# A Minibinder for Human LILRB2, One Substitution Step at a Time

The target is an Ig-like C2-type domain of human leukocyte immunoglobulin-like receptor subfamily B member 2 (LILRB2), an inhibitory receptor of myeloid cells that recognizes MHC class I molecules. The binder is a 72-residue minibinder with three helices and two strands.

Every structure here is a computed model, and every outcome comes from predicted interface scoring, not from a measured affinity.

Target sequence: DPLVLVMTGAYPKPTLSAQPSPVVTSGGRVTLQCESQVAFGGFILCKEGEDEHPQCLNSQPHARGSSRAIFSVGPVSPNRRWSHRCYGYDLNSPYVWSSPSDLLELLVPGVSKKPSLSV

Starting design: PSFLEFLKKLGPPGEGEVVKDKDGKEPLVIKDMTKEQREKIEKAIEKAKKEAKDPIDLAIRIVLAAKEILSQ

Folding the sequences together gives this model.
Amino acid sequence: DPLVLVMTGAYPKPTLSAQPSPVVTSGGRVTLQCESQVAFGGFILCKEGEDEHPQCLNSQPHARGSSRAIFSVGPVSPNRRWSHRCYGYDLNSPYVWSSPSDLLELLVPGVSKKPSLSV
Amino acid sequence: PSFLEFLKKLGPPGEGEVVKDKDGKEPLVIKDMTKEQREKIEKAIEKAKKEAKDPIDLAIRIVLAAKEILSQ
């Protein structure tokens, strides 16, 4: 029997951006904004990478829908990769997520001795 | 493997194996797992159902548990 978990791709990808900038001072916090032309009941922000435990955050739900959500991320450090994607979902179908946003990579000055160039 | 790479493995089922819900939406199906992995995931789903605070929390818990188990 197939095991059904989550469906993605049902809606267009949102846009994930850092406010005011993807450059974040070590120890600092940054606001990430997930925005879509579709009004979603909620948004999910997932941290990508090779960490032991992947992490995802859910936005505050909006019964009437919202075109954006904000997430506070941090405190950041230069010793880790800080990369995220976001998704939108409708409150009535929480297992149905949008296409993933493009990857947002935060730049933390004071980079460790091992610089990371994606792909 | 990135979280996105994991989600791509959850793509639609292969030919002839699509199980649609009542609304006709195409589910993500895990096709390449061992019996042991499937049993562990099913246990994790039952645990998530007991612990989750709401349906999206449940969805998140399930996806994260499946990713961890399939990474073994």
């Amino acid at each position: 029997d197939p095991l059904v978990l989550v469906m993605t791709g049902a809606y267009p990808k949102p846009t994930l951006s850092a406010q005011p900038s993807p450059v974040v001072t070590s120890g600092g916090r940054v606001t990430l904004q997930c925005e879509s032309q579709v009004a979603f009941g909620g948004f999910i922000l997932c941290k990508e990478g090779e960490d032991e435990h992947p992490q995802c955050l859910n936005s505050q739900p909006h019964a009437r829908g919202s075109s954006r959500a904000i997430f506070s991320v941090g405190p950041v450090s230069p010793n880790r990769r800080w990369s995220h994607r976001c998704y939108g979902y409708d409150l009535n179908s929480p297992y149905v997520w949008s296409s993933p946003s493009d990857l947002l990579e935060l730049l933390v000055p004071g980079v460790s001795k091992k610089p990371s160039l994606s792909v | 493997p990135s979280f996105l790479e994991f989600l791509k493995k959850l793509g639609p089922p292969g030919e002839g194996e699509v199980v649609k819900d009542k609304d006709g939406k195409e589910p993500l199906v895990i096709k390449d797992m061992t019996k042991e992995q499937r049993e562990k995931i099913e246990k994790a789903i039952e645990k998530a159902k007991k612990e989750a605070k709401d349906p999206i929390d449940l969805a998140i818990r399930i996806v994260l548990a499946a990713k961890e188990i399939l990474s073994q």

How does the starting design sit on the domain? The modelling gives no placement that can be trusted, so its contacts cannot be listed residue by residue. It is the first parent. Each step below is compared with the parent of the moment, which changes only when a step outperforms it.

1. What happens when Glu68, near the end of helix 3, becomes glutamine? Glu68Gln removes a negative charge but keeps a similar size and shape. The parent's placement is uncertain, so no contact can be assigned to Glu68. The predicted effect is neutral: the variant ranks level with the parent, which stays as it is. Gln68 has no dependable contacts either, so the models suggest only that this charge matters little here.

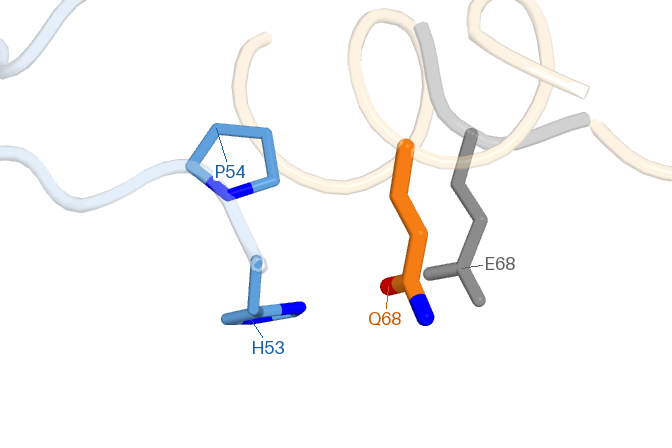
Close-up of Glu68Gln with the old side chain in gray, the new one in orange and target residues His53 and Pro54 in blue. Dashes in these pictures mark polar contacts in a single prediction; the description keeps to bonds found in a majority of the models.

2. Does strand 1 accept a reversal of charge? Glu17Arg replaces an acidic side chain with a longer, basic one. What Glu17 touches is unknown, again for want of a reliable placement. The variant underperforms the parent in silico, and Glu17 is kept. Arg17 comes with no trustworthy contacts, so the cause stays open.

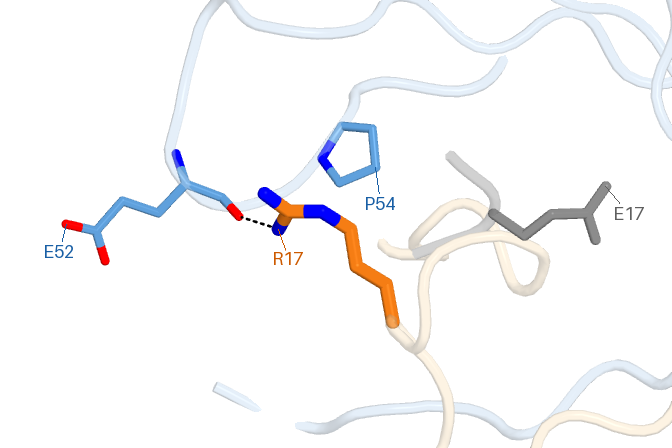
Close-up of Glu17Arg, with the old binder laid onto the new pose and target residues Glu52 and Pro54 drawn.

3. What if three positions change together, one in each strand and one in helix 3? Glu17Leu/Ile30Val/Ile56Asn makes position 17 greasy, trims position 30 slightly and turns position 56 polar. None of the three old residues has a contact that can be relied on at this stage. Predicted binding is weaker, and the parent is unchanged. The new residues cannot be placed with confidence, and because they arrive as a group, the loss cannot be pinned on any one of them.

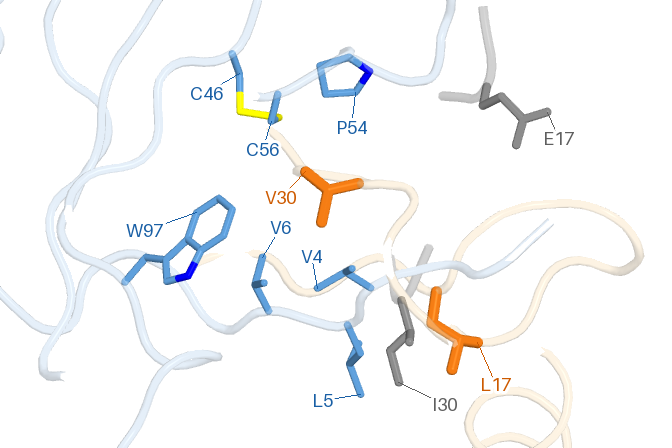
Close-up of Ile30Val and Glu17Leu, with the old binder laid onto the new pose and target residues Val4, Leu5, Val6, Cys46, Pro54, Cys56 and Trp97 drawn.

4. Can an aromatic ring stand in for a positive charge at the start of helix 2? Arg38Tyr tests this, though the model cannot yet say what Arg38 touches. The predicted effect is negative, so Arg38 remains in the parent. Tyr38 has no well-defined partner. The substitution does remove a positive charge, which may matter, but the contacts neither support nor exclude that.

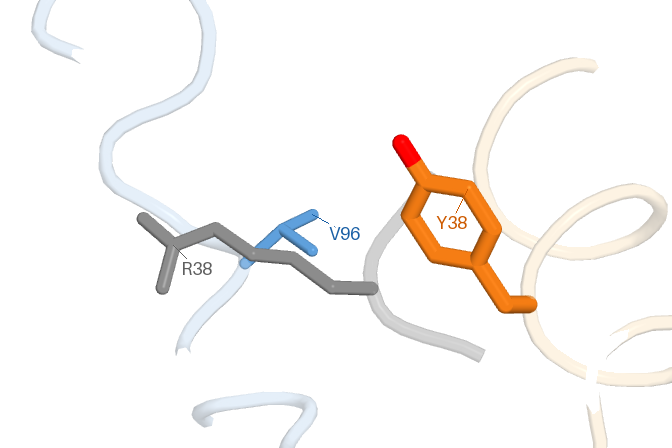
Close-up of Arg38Tyr, with the old binder laid onto the new pose and target residue Val96 drawn.

5. Does helix 1 need an aromatic residue at position 3? Phe3Leu swaps the ring for a smaller, still hydrophobic side chain. Phe3 has no firmly modelled contact in this parent. The two designs come out about even in silico, and the parent is retained with Phe3. Leu3 is no easier to place, but the near tie fits the fact that both side chains are hydrophobic.

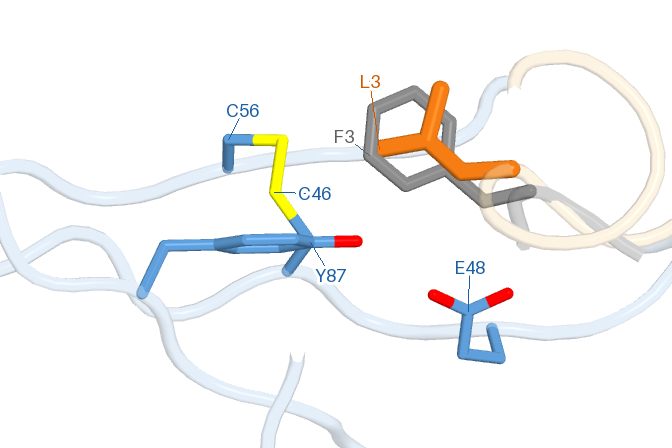
Close-up of Phe3Leu with target residues Cys46, Glu48, Cys56 and Tyr87 drawn.

6. Is there room for a larger side chain in the middle of helix 3? Ala59Met exchanges a very small residue for a long, flexible one. Contacts for Ala59 are not resolved. The variant underperforms in silico, and Ala59 stays. Met59 lacks a dependable placement too; its extra bulk may be hard to accommodate, but that is only a guess.

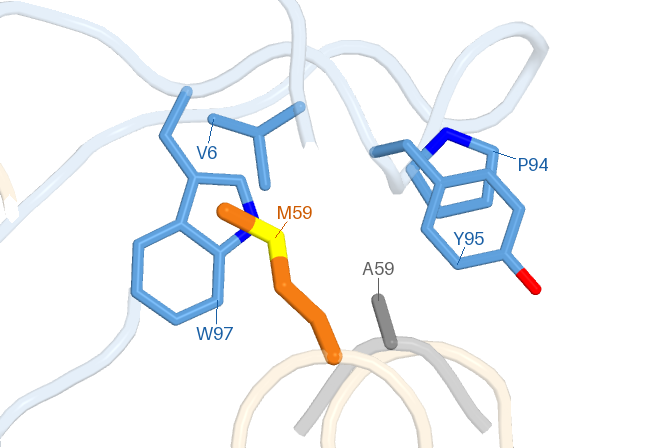
Close-up of Ala59Met with target residues Val6, Pro94, Tyr95 and Trp97 drawn.

7. What does a large aromatic do at the very start of helix 3? Pro55Trp replaces a compact, rigid residue with the bulkiest side chain available. The surroundings of Pro55 are still undefined in the parent. Predicted binding is weaker, so the parent keeps its proline. Trp55 gains no contact that can be trusted. Losing proline's rigidity at the head of a helix and adding bulk are both possible reasons, and the model does not separate them.

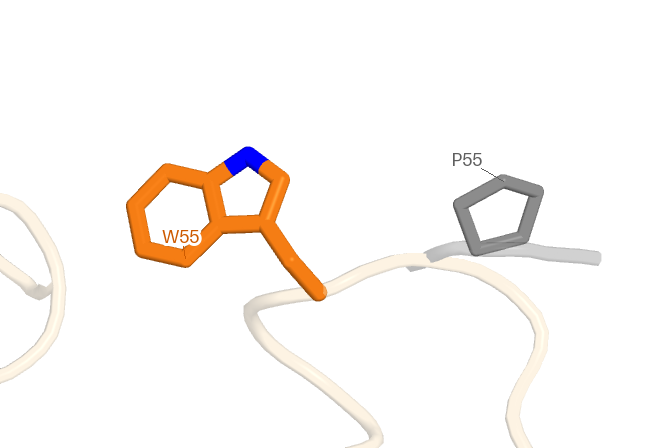
Close-up of Pro55Trp, with the old binder laid onto the new pose and no target residue close enough to be drawn.

8. What if the proline in strand 2 gives way to a residue that suits a strand better? Pro27Gln is the only substitution here, and nothing reliable can be said of Pro27's contacts. The variant outperforms the parent in silico by a large margin and becomes the new parent. The binder now has a confident placement, with Gln27 resting against the target's Val4 and Met7. A likely reason is that proline lacks the backbone hydrogen that strands normally use for pairing, and glutamine restores it.

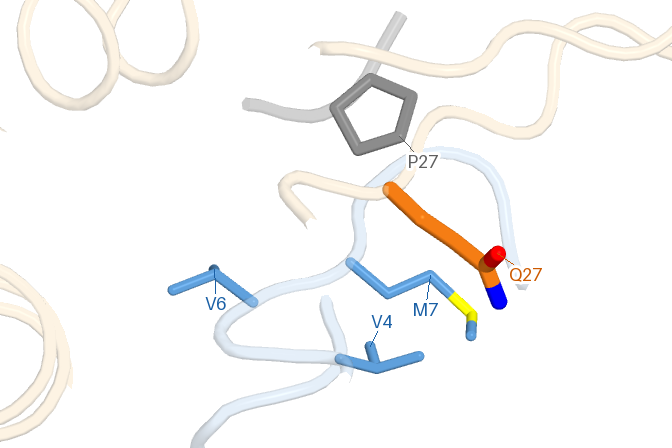
Close-up of Pro27Gln, with the old binder laid onto the new pose and target residues Val4, Val6 and Met7 drawn.

9. Would a ring serve better than a branched aliphatic side chain at position 62 of helix 3? Ile62Phe puts the question directly, since Ile62 in the parent lies against the target's Leu5. The predicted effect is positive, a plain gain, and Phe62 is carried forward. Phe62 keeps Leu5 and adds the target's Tyr95. Elsewhere the binder's Leu4 gains contact with Val6, while its Leu28 no longer packs its side chain on Leu5. The larger aromatic surface probably helps by reaching both Leu5 and Tyr95.

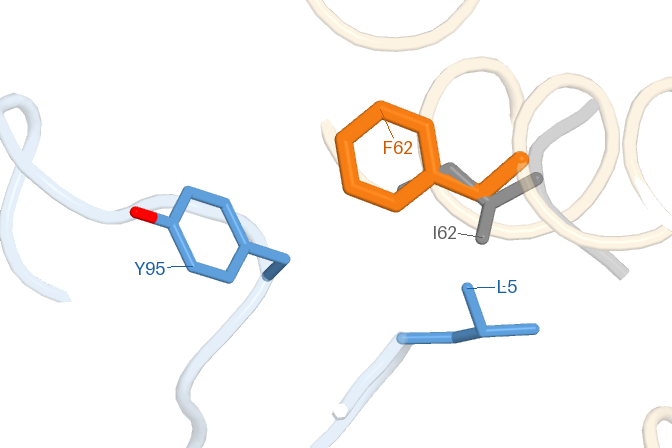
Close-up of Ile62Phe with target residues Leu5 and Tyr95 drawn.

10. How does the interface respond to changes at the N-terminus, in strand 2 and in helix 2 at once? The step is Pro1Lys/Glu26Met/Ile41Glu. In the parent, Pro1 makes only slight contact with the target's Glu48, Asp51, Glu52 and Pro54; Glu26 forms a hydrogen bond through its backbone with the backbone of Thr8; and Ile41 sits against Leu3. The variant falls far below the parent in silico, and all three old residues stay. No reliable placement survives, so the new residues have no contacts to report. Putting a charge where Ile41 meets Leu3 looks unfavorable, but the three changes are not separated.

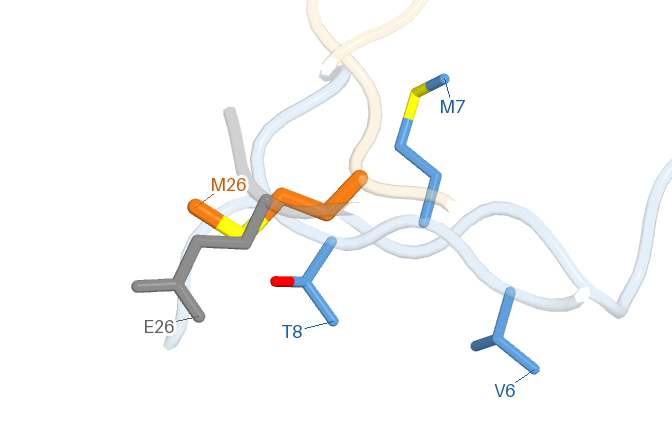
Close-up of Glu26Met, with the variant laid onto the earlier design's pose and target residues Val6, Met7 and Thr8 drawn.

11. Can helix 1 and strand 2 be adjusted together? Ser2Val/Lys25His/Gln27Leu changes one residue in the helix and two in the strand. Beforehand, Ser2 only grazes Glu48, Lys25 lies against Gly9, and Gln27 covers Val4 and Met7. The trio outperforms the parent in silico, a plain improvement, and all three substitutions are carried forward. Val2 now packs against Glu48 and Pro54, His25 reaches Met7 as well as Gly9, and Leu27 keeps Val4 and Met7. More hydrophobic surface next to hydrophobic target residues is a reasonable explanation, though the credit belongs to the group.

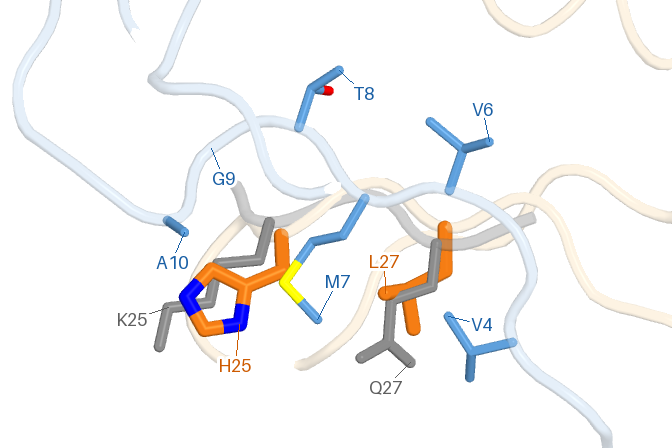
Close-up of Lys25His and Gln27Leu with target residues Val4, Val6, Met7, Thr8, Gly9 and Ala10 drawn.

12. With the neighboring contacts changed, does position 62 still depend on its ring? Phe62Ile goes back to the original residue and touches nothing else. Phe62 packs on Leu5 and Tyr95 in the parent. Predicted binding is much weaker, so Phe62 stays. Ile62 makes only marginal contact with Leu5, Tyr95 is lost, and the binder shifts on the target. The smaller side chain probably cannot fill the space the ring occupied.

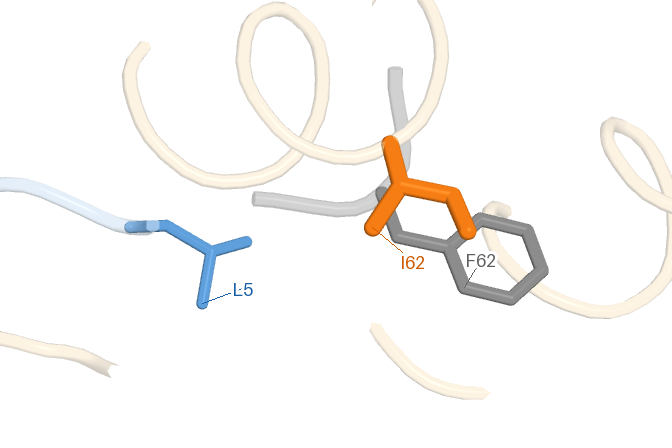
Close-up of Phe62Ile, with the old binder laid onto the new pose and target residue Leu5 drawn.

13. What follows from altering a charge, a strand residue and the ring in one step? Lys9Phe/Leu27Ala/Phe62Trp does so. In the parent, Lys9 forms a salt bridge with the target's Glu52, Leu27 packs on Val4 and Met7, and Phe62 covers Leu5 and Tyr95. The variant underperforms by a wide margin in silico, and the parent stands. Phe9 has no lasting partner on the target, Ala27 keeps Met7 but loses Val4, and Trp62 holds both of its predecessor's contacts. His25 gains a hydrogen bond to the backbone of Gly9 and Arg38 touches Asp1, yet Lys49 and Leu58 let go of Tyr95, and Pro55 lets go of Asn58. The lost salt bridge and the smaller residue 27 are plausible causes, but they cannot be told apart.

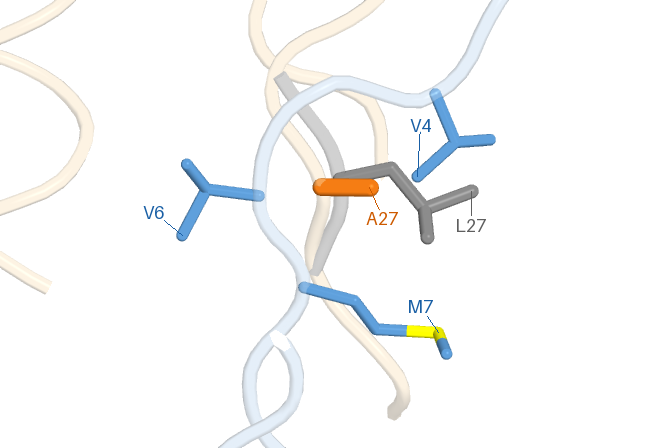
Close-up of Leu27Ala with target residues Val4, Val6 and Met7 drawn.

14. Could a hydrophobic residue in helix 2 make more of the nearby Leu3? Glu42Val is tested alone, and Glu42 only brushes Leu3 in the parent. The predicted effect is strongly negative, and Glu42 is kept. The variant has no dependable placement, so Val42 cannot be assigned any contact. So slight an original contact does not explain so large a loss, and the cause remains unclear.

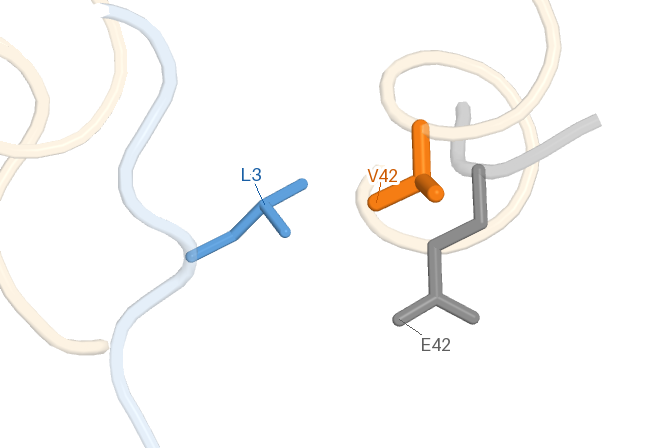
Close-up of Glu42Val, with the variant laid onto the earlier design's pose and target residue Leu3 drawn.

15. Is a longer hydrophobic side chain welcome beside Phe62? Val63Met is the single substitution, and Val63 has just a light contact with the target's Leu5. In silico the variant ends up far behind, and the parent keeps Val63. The binder moves on the target, and Met63 finds no stable partner there. The longer, more flexible side chain may disturb the packing around it, though the contacts do not prove it.

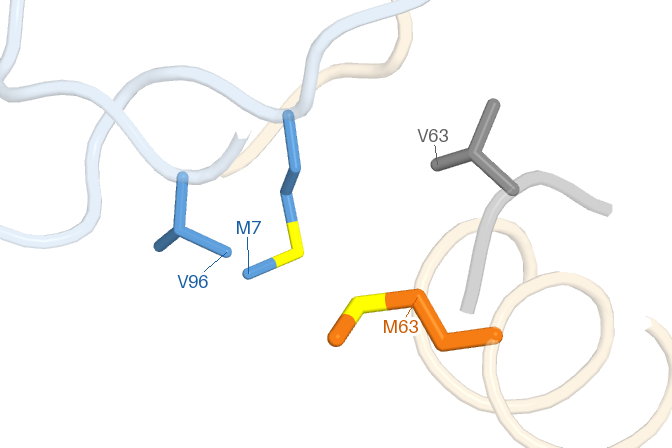
Close-up of Val63Met, with the old binder laid onto the new pose and target residues Met7 and Val96 drawn.

16. What if helix 1 loses a ring and helix 2 gains one, while a basic residue is exchanged for another? That is Phe6Val/Lys9Arg/Arg38Phe. In the parent, Phe6 packs on His53 and Pro54, Lys9 pairs with Glu52, and Arg38 lies against Leu3 while its side chain hydrogen-bonds to the backbone of Asp1. Predicted binding is far weaker, and none of the three is adopted. The binder docks differently: Val6 and Arg9 lack steady partners, while Phe38 packs on Leu5, Val6, Met7, Tyr95 and Val96. Phe38's many new contacts evidently do not make up for what is lost, but no single substitution can be blamed.

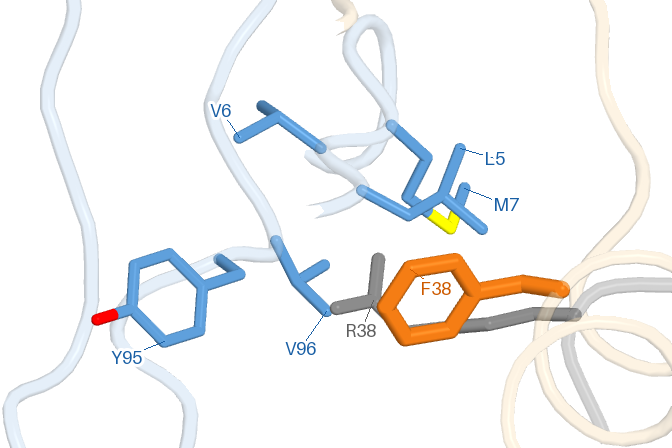
Close-up of Arg38Phe, with the old binder laid onto the new pose and target residues Leu5, Val6, Met7, Tyr95 and Val96 drawn.

17. How much change do the hydrophobic positions tolerate when three are altered together? Leu4Val/Leu28Glu/Phe62Leu is the step. Leu4 packs on Val6 and Thr8, Leu28 hydrogen-bonds through its backbone with the backbones of Leu5 and Val6, and Phe62 covers Leu5 and Tyr95. The variant underperforms the parent severely in silico, which leaves the parent unchanged. The placement is no longer reliable, so none of the new residues has contacts to describe. Two side chains shrink and one becomes charged, all likely to weaken hydrophobic packing, but their shares are unknown.

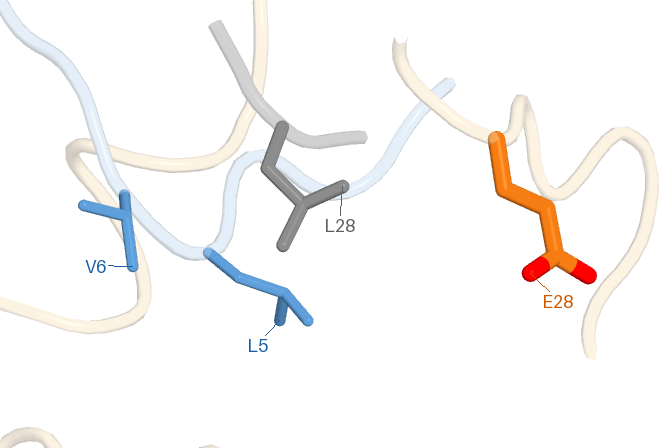
Close-up of Leu28Glu, with the variant laid onto the earlier design's pose and target residues Leu5 and Val6 drawn.

Which design is the overall best? It is the parent set in step 11, which carries Ser2Val, Lys25His, Pro27Leu and Ile62Phe relative to the start. It is predicted to be far better than the starting design, and its modelled interface is confident.

Final design: PVFLEFLKKLGPPGEGEVVKDKDGHELLVIKDMTKEQREKIEKAIEKAKKEAKDPIDLAIRFVLAAKEILSQ

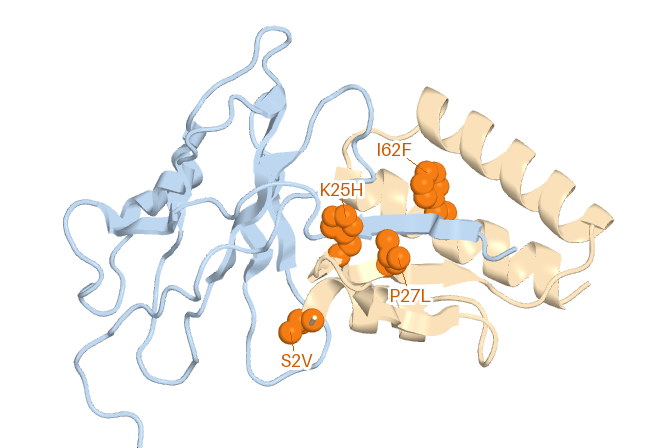
The whole final complex, with the target in pale blue, the binder in pale orange and the side chains that differ from the start as orange spheres.

What does this target want from a binder? The predictions favor a strand laid along the target's Leu3 to Thr8. In the final model, Glu26, Leu28 and Ile30 of the binder hydrogen-bond through their backbones with that stretch, so strand 2 needs residues that suit a strand. Proline at position 27 is the clearest thing to avoid. Glutamine alone is a large improvement there, and leucine belongs to a group that improves further; alanine appears only in a losing group.

Position 62 favors phenylalanine, which covers Leu5 and Tyr95. Isoleucine is tested alone in both directions and ranks lower each time, while tryptophan and leucine occur only in losing groups, so their own effects are unknown.

Around these, helix 1 offers hydrophobic residues at positions 2, 3, 4 and 6, with Val2 and Phe6 both meeting Pro54, and Lys9 pairing with the acidic Glu52. At the start of helix 3, Pro55 and Ile56 fill a patch that includes Ile44, Asn58 and, for Pro55, Trp97; tryptophan at 55 is predicted to be worse. In helix 2, Arg38 reaches Asp1 and Leu3, and tyrosine there ranks lower even alone. Ile41 also meets Leu3, so a hydrophobic residue looks sensible, though its replacement by glutamate is tested only within a group.

Small contacts do not mean freedom to change. Glu42Val and Val63Met each cost a great deal in the predictions, although the residues they replace hardly meet the target. The safest course the models suggest is to keep the strand pairing, the ring at 62 and the charge at 9, and to test changes singly wherever a group has left the cause in doubt.